# Reading an Interface Through Its Substitutions: A Minibinder Against a Helix-Turn-Helix Regulator

## The chemical problem

The target was a helix-turn-helix transcriptional regulator, a member of a family best known for binding DNA. The chain studied may be one domain of it.

Target sequence: MKLRLKEILNERHIEQKDLAAMTGLSTRTISELCNNKTKRYPSDALERIVLALEITDANELFEI

The site was mixed. Val50, Leu51, Ala58, Phe62 and Ile64 of the target offered greasy surface, with Met1 at the edge. Beside them lay acidic Asp44 and Glu47, polar Ser43, and a loop around Ile55 and Thr56 with exposed backbone. A binder had to bury the greasy part without stranding charges or leaving polar groups unsatisfied.

The starting design was an 83-residue helical minibinder.

Starting design: QNVFEALLKSPFPALAQIVFLIALKYRERAEKEGKSRDEIRKFLKNFVVDDFGFSDEQAELLVDLVFSDKPEEYIEEFKKYRQ

Predicted starting complex, target first:
Amino acid sequence: MKLRLKEILNERHIEQKDLAAMTGLSTRTISELCNNKTKRYPSDALERIVLALEITDANELFEI
Amino acid sequence: QNVFEALLKSPFPALAQIVFLIALKYRERAEKEGKSRDEIRKFLKNFVVDDFGFSDEQAELLVDLVFSDKPEEYIEEFKKYRQ
């Protein structure tokens, strides 16, 4: 299972630094999520991202 | 319903909605593969805790909602909550 965060940002024309500003997350955290560098998903970070991007569809956020 | 309301009070209610949808899809596939209910519940609880870092209590609530009488009806309820 992989995050599609990089694809979502590209599709919506959102830069990683802009998502960092929207969520209060560091650009490093966002880069690591975009590149699927973590096996365990940080719940607080994902909650902020899901709310900021108004994601309601699991298939939009995750490649299952 | 009180399990659903308890999930909405969790620290990560929007993420809980997403994980619930993943869990429903897993349950449907696992049942078609002939896995037992107990086997599916154990896997889902471990998945939510290990992969998403939910507490054991929050994982139990989520799995209970997945195995409720008509779990697919909560898909629209989650969407209404976020509006």

Its second helix supplied Ala14, Leu15, Ile18 and Ile22, its third supplied Phe47 and Phe52, and Phe12 sat in the loop before helix 2. Structures and binding outcomes alike were computed, and no experiment stands behind either. Each mutant below was compared with the running best, and its substitutions were kept only if it was predicted to bind better.

## Aspartate 51 to glutamine, phenylalanine 54 to tryptophan

The mutant carrying aspartate 51 to glutamine and phenylalanine 54 to tryptophan would presumably show much stronger binding than the starting design, and it became the running best. Binder residue 51, in helix 3, kept its backbone-to-backbone hydrogen bond with target Tyr41. In the following loop, Phe54 had made only slight contact with target Ser43, whereas Trp54 hydrogen-bonded to it. Tryptophan can form such a bond through its ring nitrogen and phenylalanine cannot, which may have helped. Glutamine also removed a negative charge, and the two effects were not separated.

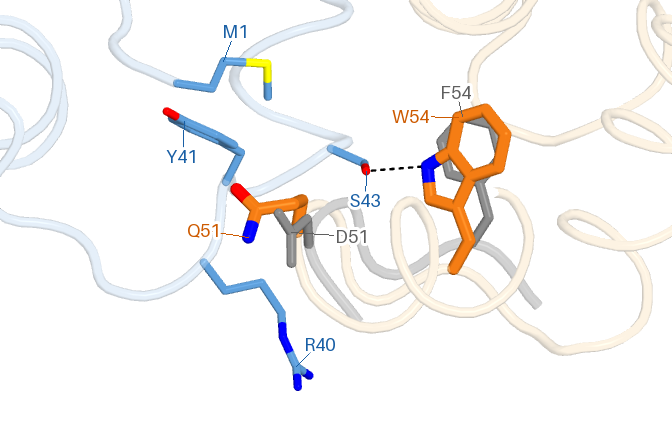
Aspartate 51 to glutamine and phenylalanine 54 to tryptophan, with the old side chains in gray, the new ones in orange and target residues Met1, Arg40, Tyr41 and Ser43 in blue. Throughout, dashed lines are the polar contacts of just the one model drawn; the text goes by what most predictions agree on, which may be fewer bonds.

## Phenylalanine 12 to tyrosine, leucine 21 to glutamine, lysine 45 to valine

Introducing phenylalanine 12 to tyrosine, leucine 21 to glutamine and lysine 45 to valine into the binder was predicted to raise its affinity for the target, and this mutant became the running best. Tyr12 lay against target Ser43, Asp44 and Glu47, just as Phe12 had. In helix 2, Leu21 had only grazed target Thr56 and Ala58, while the side chain of Gln21 hydrogen-bonded to their backbone. Residue 45 touched nothing on the target before or after. A polar side chain meeting exposed backbone is a plausible source of the gain, though three changes arrived together.

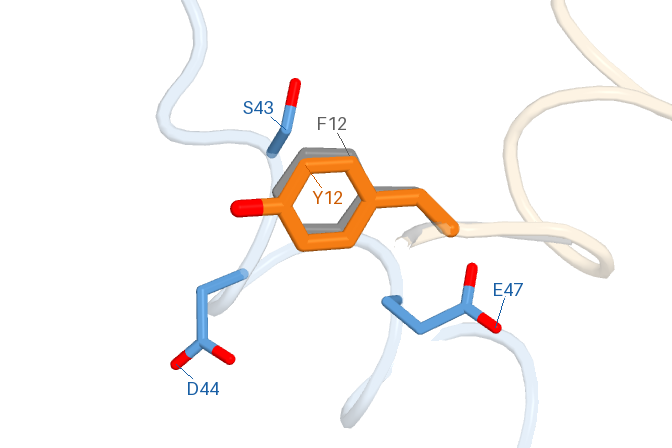
Phenylalanine 12 to tyrosine beside target residues Ser43, Asp44 and Glu47.

## Glutamine 58 to leucine, phenylalanine 78 to leucine

Introduced into the binder, glutamine 58 to leucine and phenylalanine 78 to leucine gave a predicted affinity that was compromised, so the running best stayed. Neither position, in helices 4 and 5, met the target before or after. The one recorded change was indirect: binder Ile22 lost its contact with target Ile64. That is a thin explanation, and the cause remains open.

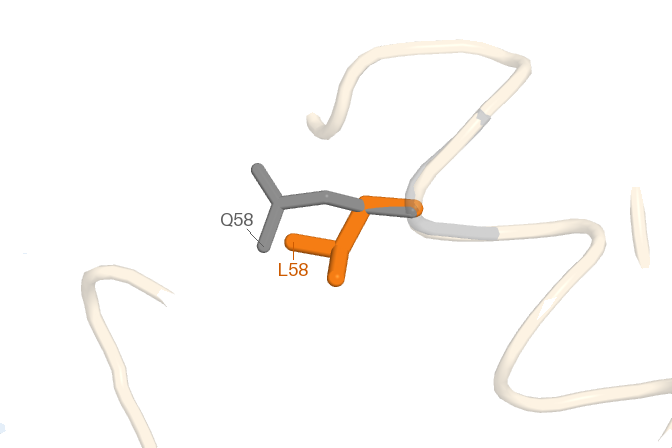
Glutamine 58 to leucine, with no target residue close enough to be drawn.

## Glutamine 1 to serine, lysine 80 to alanine

Flag on glutamine 1 to serine with lysine 80 to alanine: possible no-op for affinity, by prediction. The running best was unchanged. Residue 1 lay in the binder's opening loop and residue 80 in helix 5, and neither touched the target in either version. Removing a positive charge at position 80 had no visible consequence at the interface.

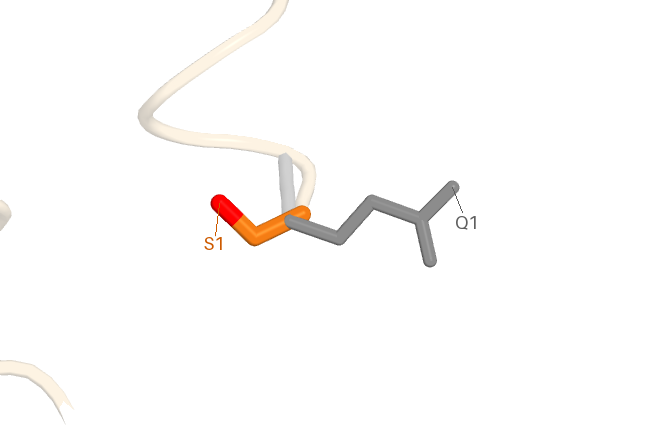
Glutamine 1 to serine, with no target residue close enough to be drawn.

## Valine 3 to proline, glutamate 39 to aspartate

The predicted grip on the target of the mutant with valine 3 to proline and glutamate 39 to aspartate was no tighter or looser than before, and it was not carried forward. Position 3 was in helix 1 and position 39 in helix 3, both away from the target. Proline can disturb a helix, but no such cost appeared here. Aspartate kept the negative charge of glutamate on a shorter side chain.

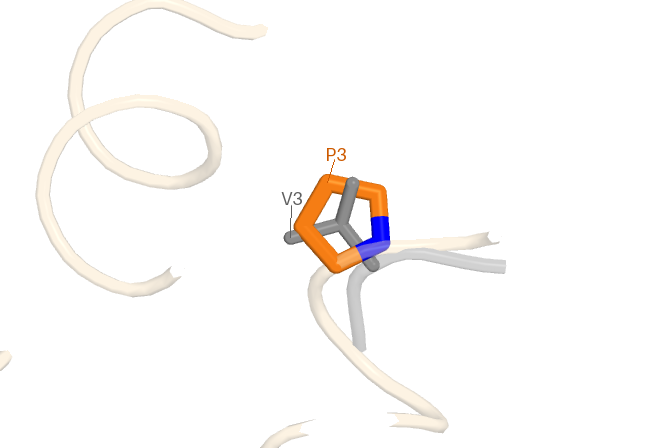
Valine 3 to proline, with no target residue close enough to be drawn.

## Leucine 7 to valine, phenylalanine 20 to alanine

With leucine 7 to valine and phenylalanine 20 to alanine introduced, the computed affinity of the binder for the target fell, and the running best stood. Neither residue, in helices 1 and 2, had contacted the target. Binder Gln51 even gained a side-chain contact with target Tyr41. Both substitutions removed greasy bulk, so weaker packing within the binder is a possible reason, but the contacts do not show it.

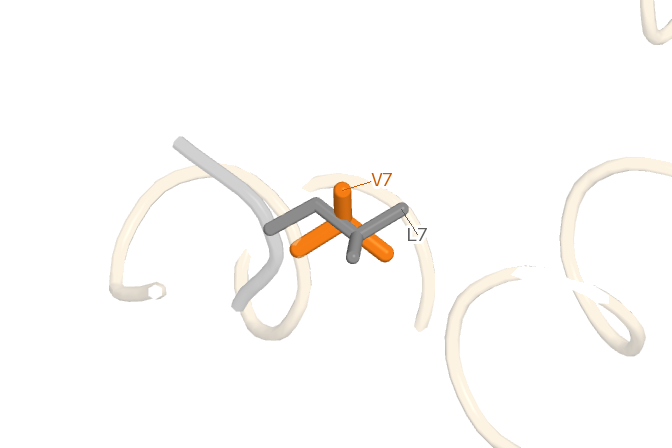
Leucine 7 to valine, with no target residue close enough to be drawn.

## Lysine 9 to alanine, valine 49 to isoleucine

The mutant with lysine 9 to alanine and valine 49 to isoleucine would presumably show binding on par with the running best, which was retained. Lys9, in helix 1, had no contact to lose. Val49, in helix 3, skimmed target Arg40, and isoleucine did the same. Binder Lys79 lost its contact with target Thr56, at no evident cost.

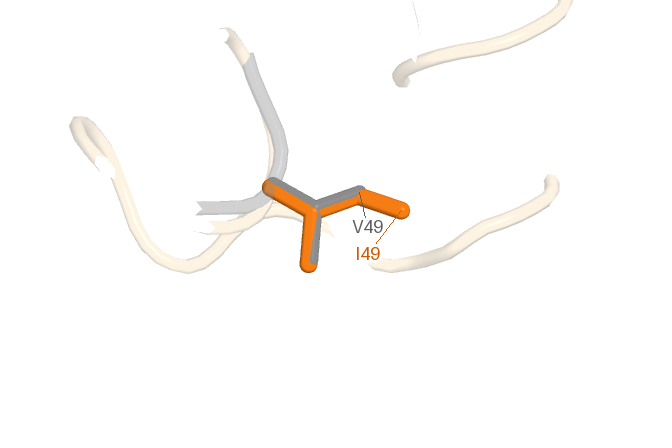
Valine 49 to isoleucine, with no target residue close enough to be drawn.

## Valine 49 to glutamate, arginine 82 to threonine

Introducing valine 49 to glutamate and arginine 82 to threonine into the binder kept its predicted affinity for the target, and the running best did not change. Glu49 still only skimmed target Arg40. Near the binder's tail, Arg82 had hydrogen-bonded to the backbone of target Val50 and Ile55 and rested on Thr56. Thr82 kept just a faint contact with Leu51. The contacts do not explain why so visible a loss appeared to cost nothing.

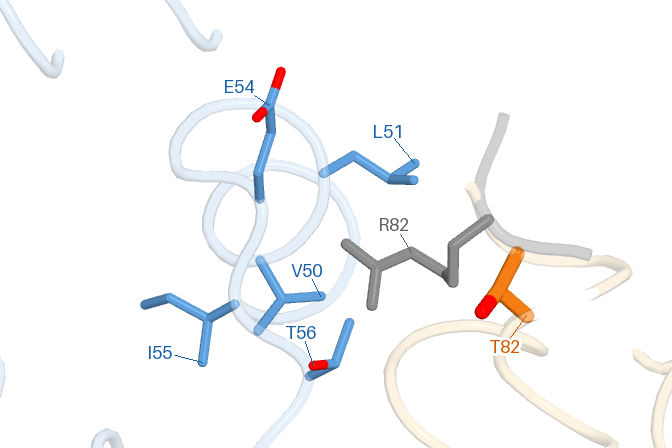
Arginine 82 to threonine near target residues Val50, Leu51, Glu54, Ile55 and Thr56.

## Tyrosine 12 to asparagine, glutamine 21 to histidine, glutamine 51 to tryptophan

Introduced into the binder, tyrosine 12 to asparagine, glutamine 21 to histidine and glutamine 51 to tryptophan gave a predicted affinity that was badly compromised, and the running best stayed. Asn12 still met target Ser43 and Glu47 but not Asp44. His21 kept Ala58 but lost the hydrogen bonds to the backbone of Thr56 and Ala58. Trp51 gained contact with Met1 and Tyr41. Binder Tyr26 and Arg29 also lost contacts with target Ile64. The added aromatic surface evidently did not offset the losses, though no single change can be blamed.

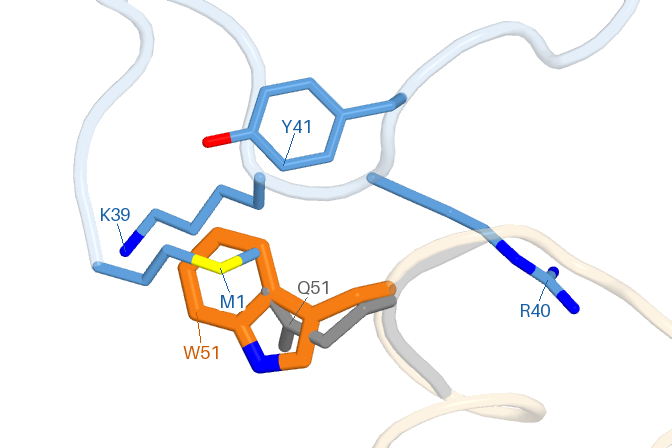
Glutamine 51 to tryptophan near target residues Met1, Lys39, Arg40 and Tyr41.

## Alanine 14 to aspartate, phenylalanine 47 to isoleucine, lysine 79 to arginine

Flag on alanine 14 to aspartate, phenylalanine 47 to isoleucine and lysine 79 to arginine: possible large affinity loss, by prediction. The running best was kept. Residue 14, in helix 2, held its backbone hydrogen bond to target Glu47, but Asp14 brought a negative charge close to that acidic side chain and gave up Leu51. Ile47 lost Phe47's contact with Met1, and Arg79 only brushed Thr56 and Asp57. Repulsion between like charges is a likely contributor, not an isolated one.

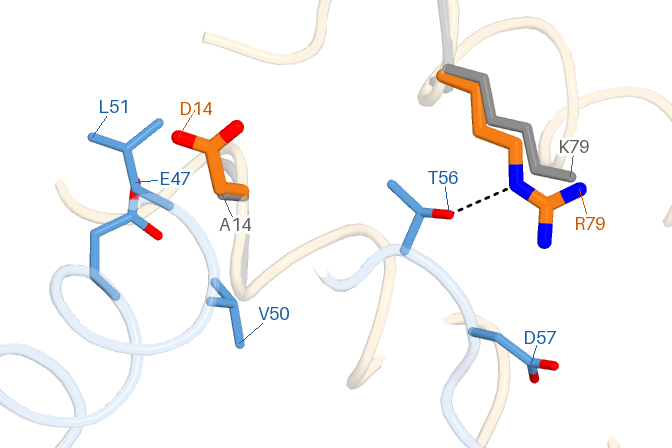
Alanine 14 to aspartate and lysine 79 to arginine near target residues Glu47, Val50, Leu51, Thr56 and Asp57.

## Isoleucine 18 to valine, lysine 79 to arginine

The predicted grip on the target of the mutant with isoleucine 18 to valine and lysine 79 to arginine was neither tighter nor looser than before, so the running best remained. Ile18, in helix 2, had nestled among target Val50, Ile55, Thr56, Asp57, Ala58 and Phe62. Val18 kept Val50, Ala58 and Phe62. It was slightly smaller but still greasy, which probably preserved enough burial. Arg79 lost Lys79's contact with Thr56, again without apparent penalty.

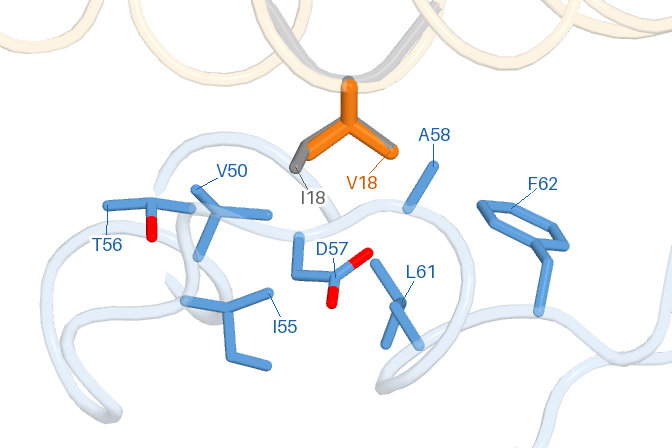
Isoleucine 18 to valine among target residues Val50, Ile55, Thr56, Asp57, Ala58, Leu61 and Phe62.

## Glutamine 17 to glutamate, tyrosine 26 to methionine, arginine 29 to lysine

With glutamine 17 to glutamate, tyrosine 26 to methionine and arginine 29 to lysine introduced, the computed affinity of the binder for the target held steady, and the running best stood. All three positions were in helix 2. Glu17 still lay against target Thr56. Met26 and Lys29 both lost contact with Ile64, including the hydrogen bond from Arg29's side chain to its backbone. The contacts around Ile64, near the end of the target chain, may therefore matter little.

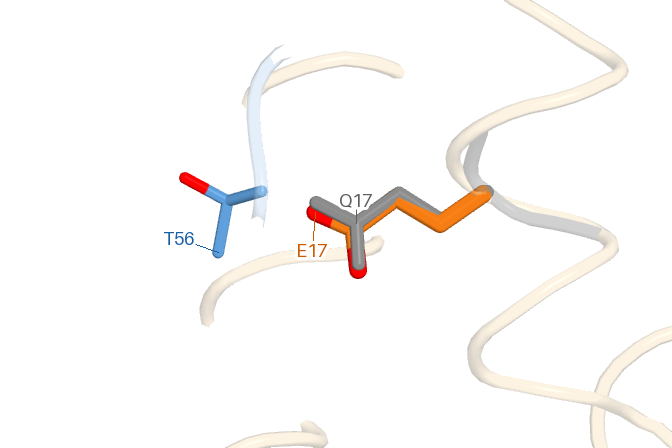
Glutamine 17 to glutamate beside target residue Thr56.

## Arginine 29 to lysine, arginine 82 to glutamate

The mutant with arginine 29 to lysine and arginine 82 to glutamate would presumably show weaker binding than the running best, which was retained. Lys29 lost target Ile64, as it had in the previous mutant, where affinity was predicted to hold. Glu82 still touched Thr56 but lost the hydrogen bonds to the backbone of Val50 and Ile55. Since threonine at 82 had been tolerated, the reversed charge, near acidic Glu54 of the target, is a reasonable suspect.

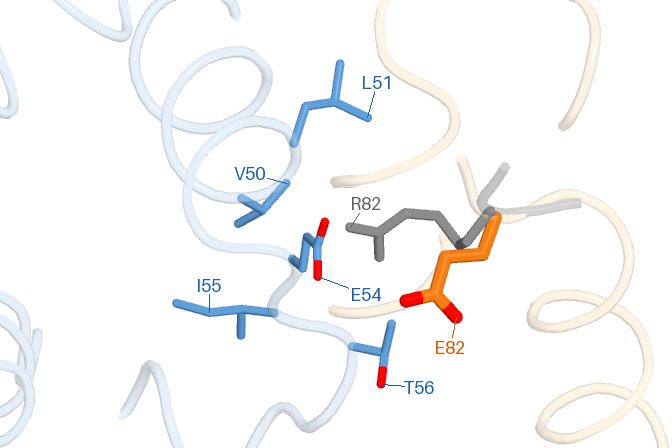
Arginine 82 to glutamate near target residues Val50, Leu51, Glu54, Ile55 and Thr56.

## Alanine 6 to arginine, tyrosine 26 to leucine, glutamate 60 to lysine

Introducing alanine 6 to arginine, tyrosine 26 to leucine and glutamate 60 to lysine into the binder kept its predicted affinity for the target, and the running best was unchanged. Residues 6 and 60, in helices 1 and 4, stayed clear of the target. Leu26 only grazed Ile64, where Tyr26 had rested firmly. As with methionine, losing the tyrosine carried no predicted cost.

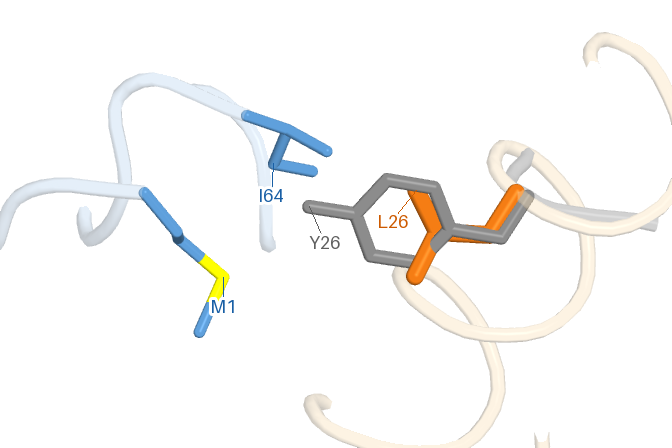
Tyrosine 26 to leucine near target residues Met1 and Ile64.

## Tyrosine 12 to glutamine, aspartate 50 to asparagine

Introduced into the binder, tyrosine 12 to glutamine and aspartate 50 to asparagine gave a predicted affinity that was conserved, and the running best stayed. Gln12 kept target Ser43 and Glu47 but lost Asp44. Asn50, in helix 3, kept the backbone hydrogen bond to Arg40, which does not depend on the side chain. Trp54's hydrogen bond to Ser43 disappeared, so that bond may not be essential.

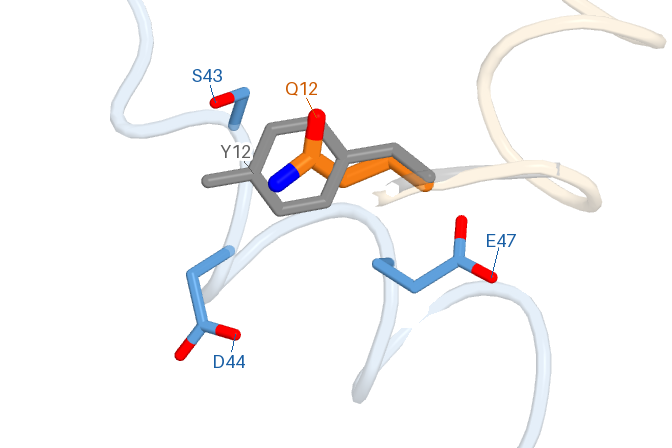
Tyrosine 12 to glutamine beside target residues Ser43, Asp44 and Glu47.

## Tyrosine 12 to phenylalanine, aspartate 50 to asparagine

Flag on tyrosine 12 to phenylalanine with aspartate 50 to asparagine: possible no-op for affinity, by prediction. The running best was kept. Phe12, the residue of the starting design, met the same target Ser43, Asp44 and Glu47 as Tyr12. Asn50 again held its backbone bond to Arg40. The tyrosine hydroxyl thus seems to add little, which makes it an unlikely main source of the earlier gain.

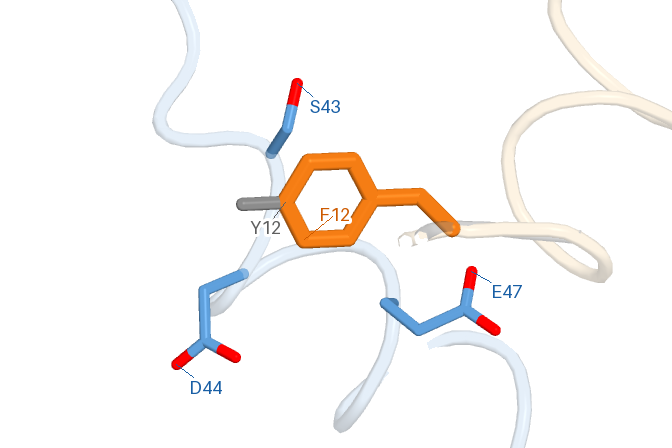
Tyrosine 12 to phenylalanine beside target residues Ser43, Asp44 and Glu47.

## Phenylalanine 52 to valine, arginine 82 to methionine

The predicted grip on the target of the mutant with phenylalanine 52 to valine and arginine 82 to methionine was much looser than before, and the running best stood. Phe52, in helix 3, had spanned target Met1, Tyr41, Leu46 and Phe62. Val52 lost all four, keeping only the backbone hydrogen bond to Ser43. Met82 lost every contact of Arg82, but threonine there had been tolerated. The missing aromatic bulk at 52 is therefore the likelier cause.

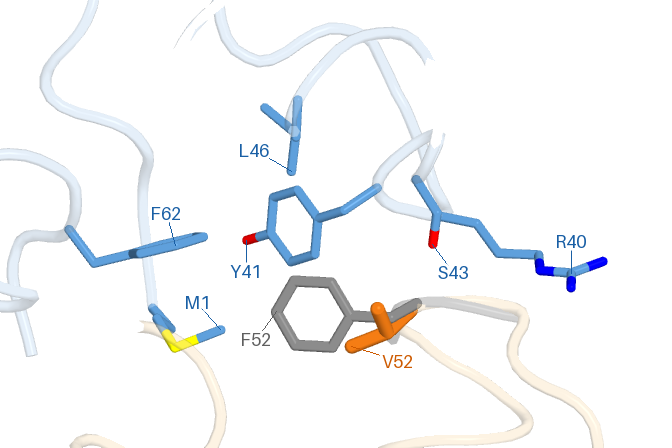
Phenylalanine 52 to valine near target residues Met1, Arg40, Tyr41, Ser43, Leu46 and Phe62.

## Isoleucine 18 to serine, lysine 25 to arginine

With isoleucine 18 to serine and lysine 25 to arginine introduced, the computed affinity of the binder for the target fell sharply, and the running best was retained. Ser18 kept only Phe62 of the target residues that Ile18 had touched. Arg25, also in helix 2, still lay against Asn59 but lost Lys25's hydrogen bond to it and the contact with Ile64. A small polar side chain suits a greasy pocket poorly. Valine at 18 had been tolerated, which fits that reading, though arginine 25 may have contributed.

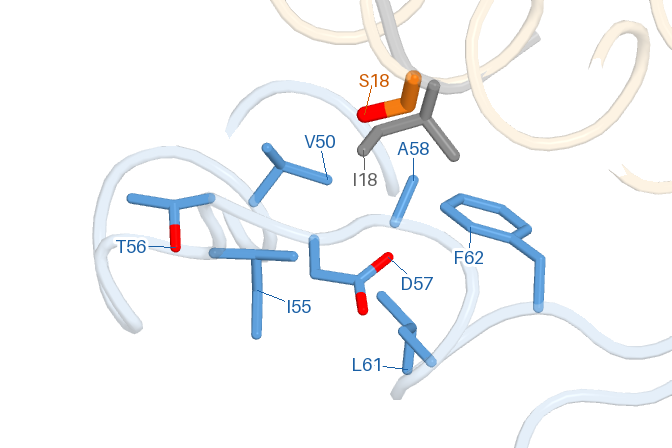
Isoleucine 18 to serine among target residues Val50, Ile55, Thr56, Asp57, Ala58, Leu61 and Phe62.

## The overall best

The best design was the mutant that added tyrosine 12, glutamine 21 and valine 45 to glutamine 51 and tryptophan 54. It was predicted to bind far better than the starting design.

Final design: QNVFEALLKSPYPALAQIVFQIALKYRERAEKEGKSRDEIRKFLVNFVVDQFGWSDEQAELLVDLVFSDKPEEYIEEFKKYRQ

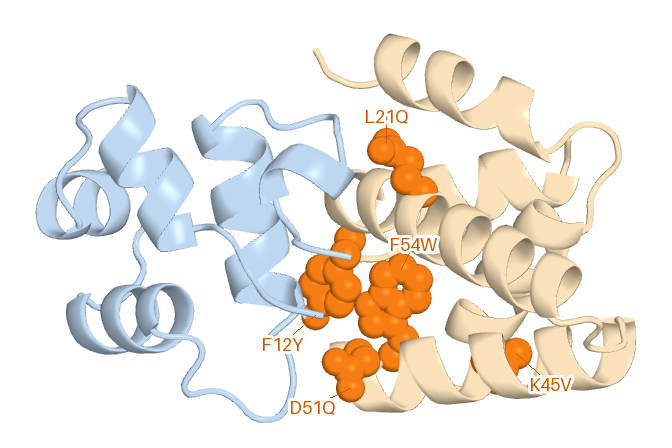
The whole final complex, with the target in pale blue, the binder in pale orange and the side chains that differ from the start as orange spheres.

## What this target wants from a binder

The predictions favor a greasy core built from binder positions 18 and 52. Position 18 needs a branched, greasy side chain to fill the pocket around target Val50, Ala58 and Phe62; isoleucine and valine both served, and serine probably did not. Position 52 appears to need a large aromatic to span Met1, Tyr41, Leu46 and Phe62.

Around that core, the predictions favor polar groups that meet the target's polar surface. Glutamine at 21 can reach the backbone of Thr56 and Ala58, and tryptophan at 54 can bond to Ser43, though neither was isolated and the tryptophan bond looked dispensable. Position 14 should stay small and uncharged beside Glu47, and an acidic residue there is best avoided. Position 82 tolerated threonine, but glutamate is a risk.

Other contacts looked forgiving. Position 12 accepted tyrosine, phenylalanine or glutamine, while asparagine was tried only in a poor combination. Positions 26 and 29 could lose their contacts with Ile64 without predicted harm. Finally, residues far from the target are not automatically free: trimming greasy side chains at 7 and 20, or changing 58 and 78, came with predicted losses that the contacts do not explain.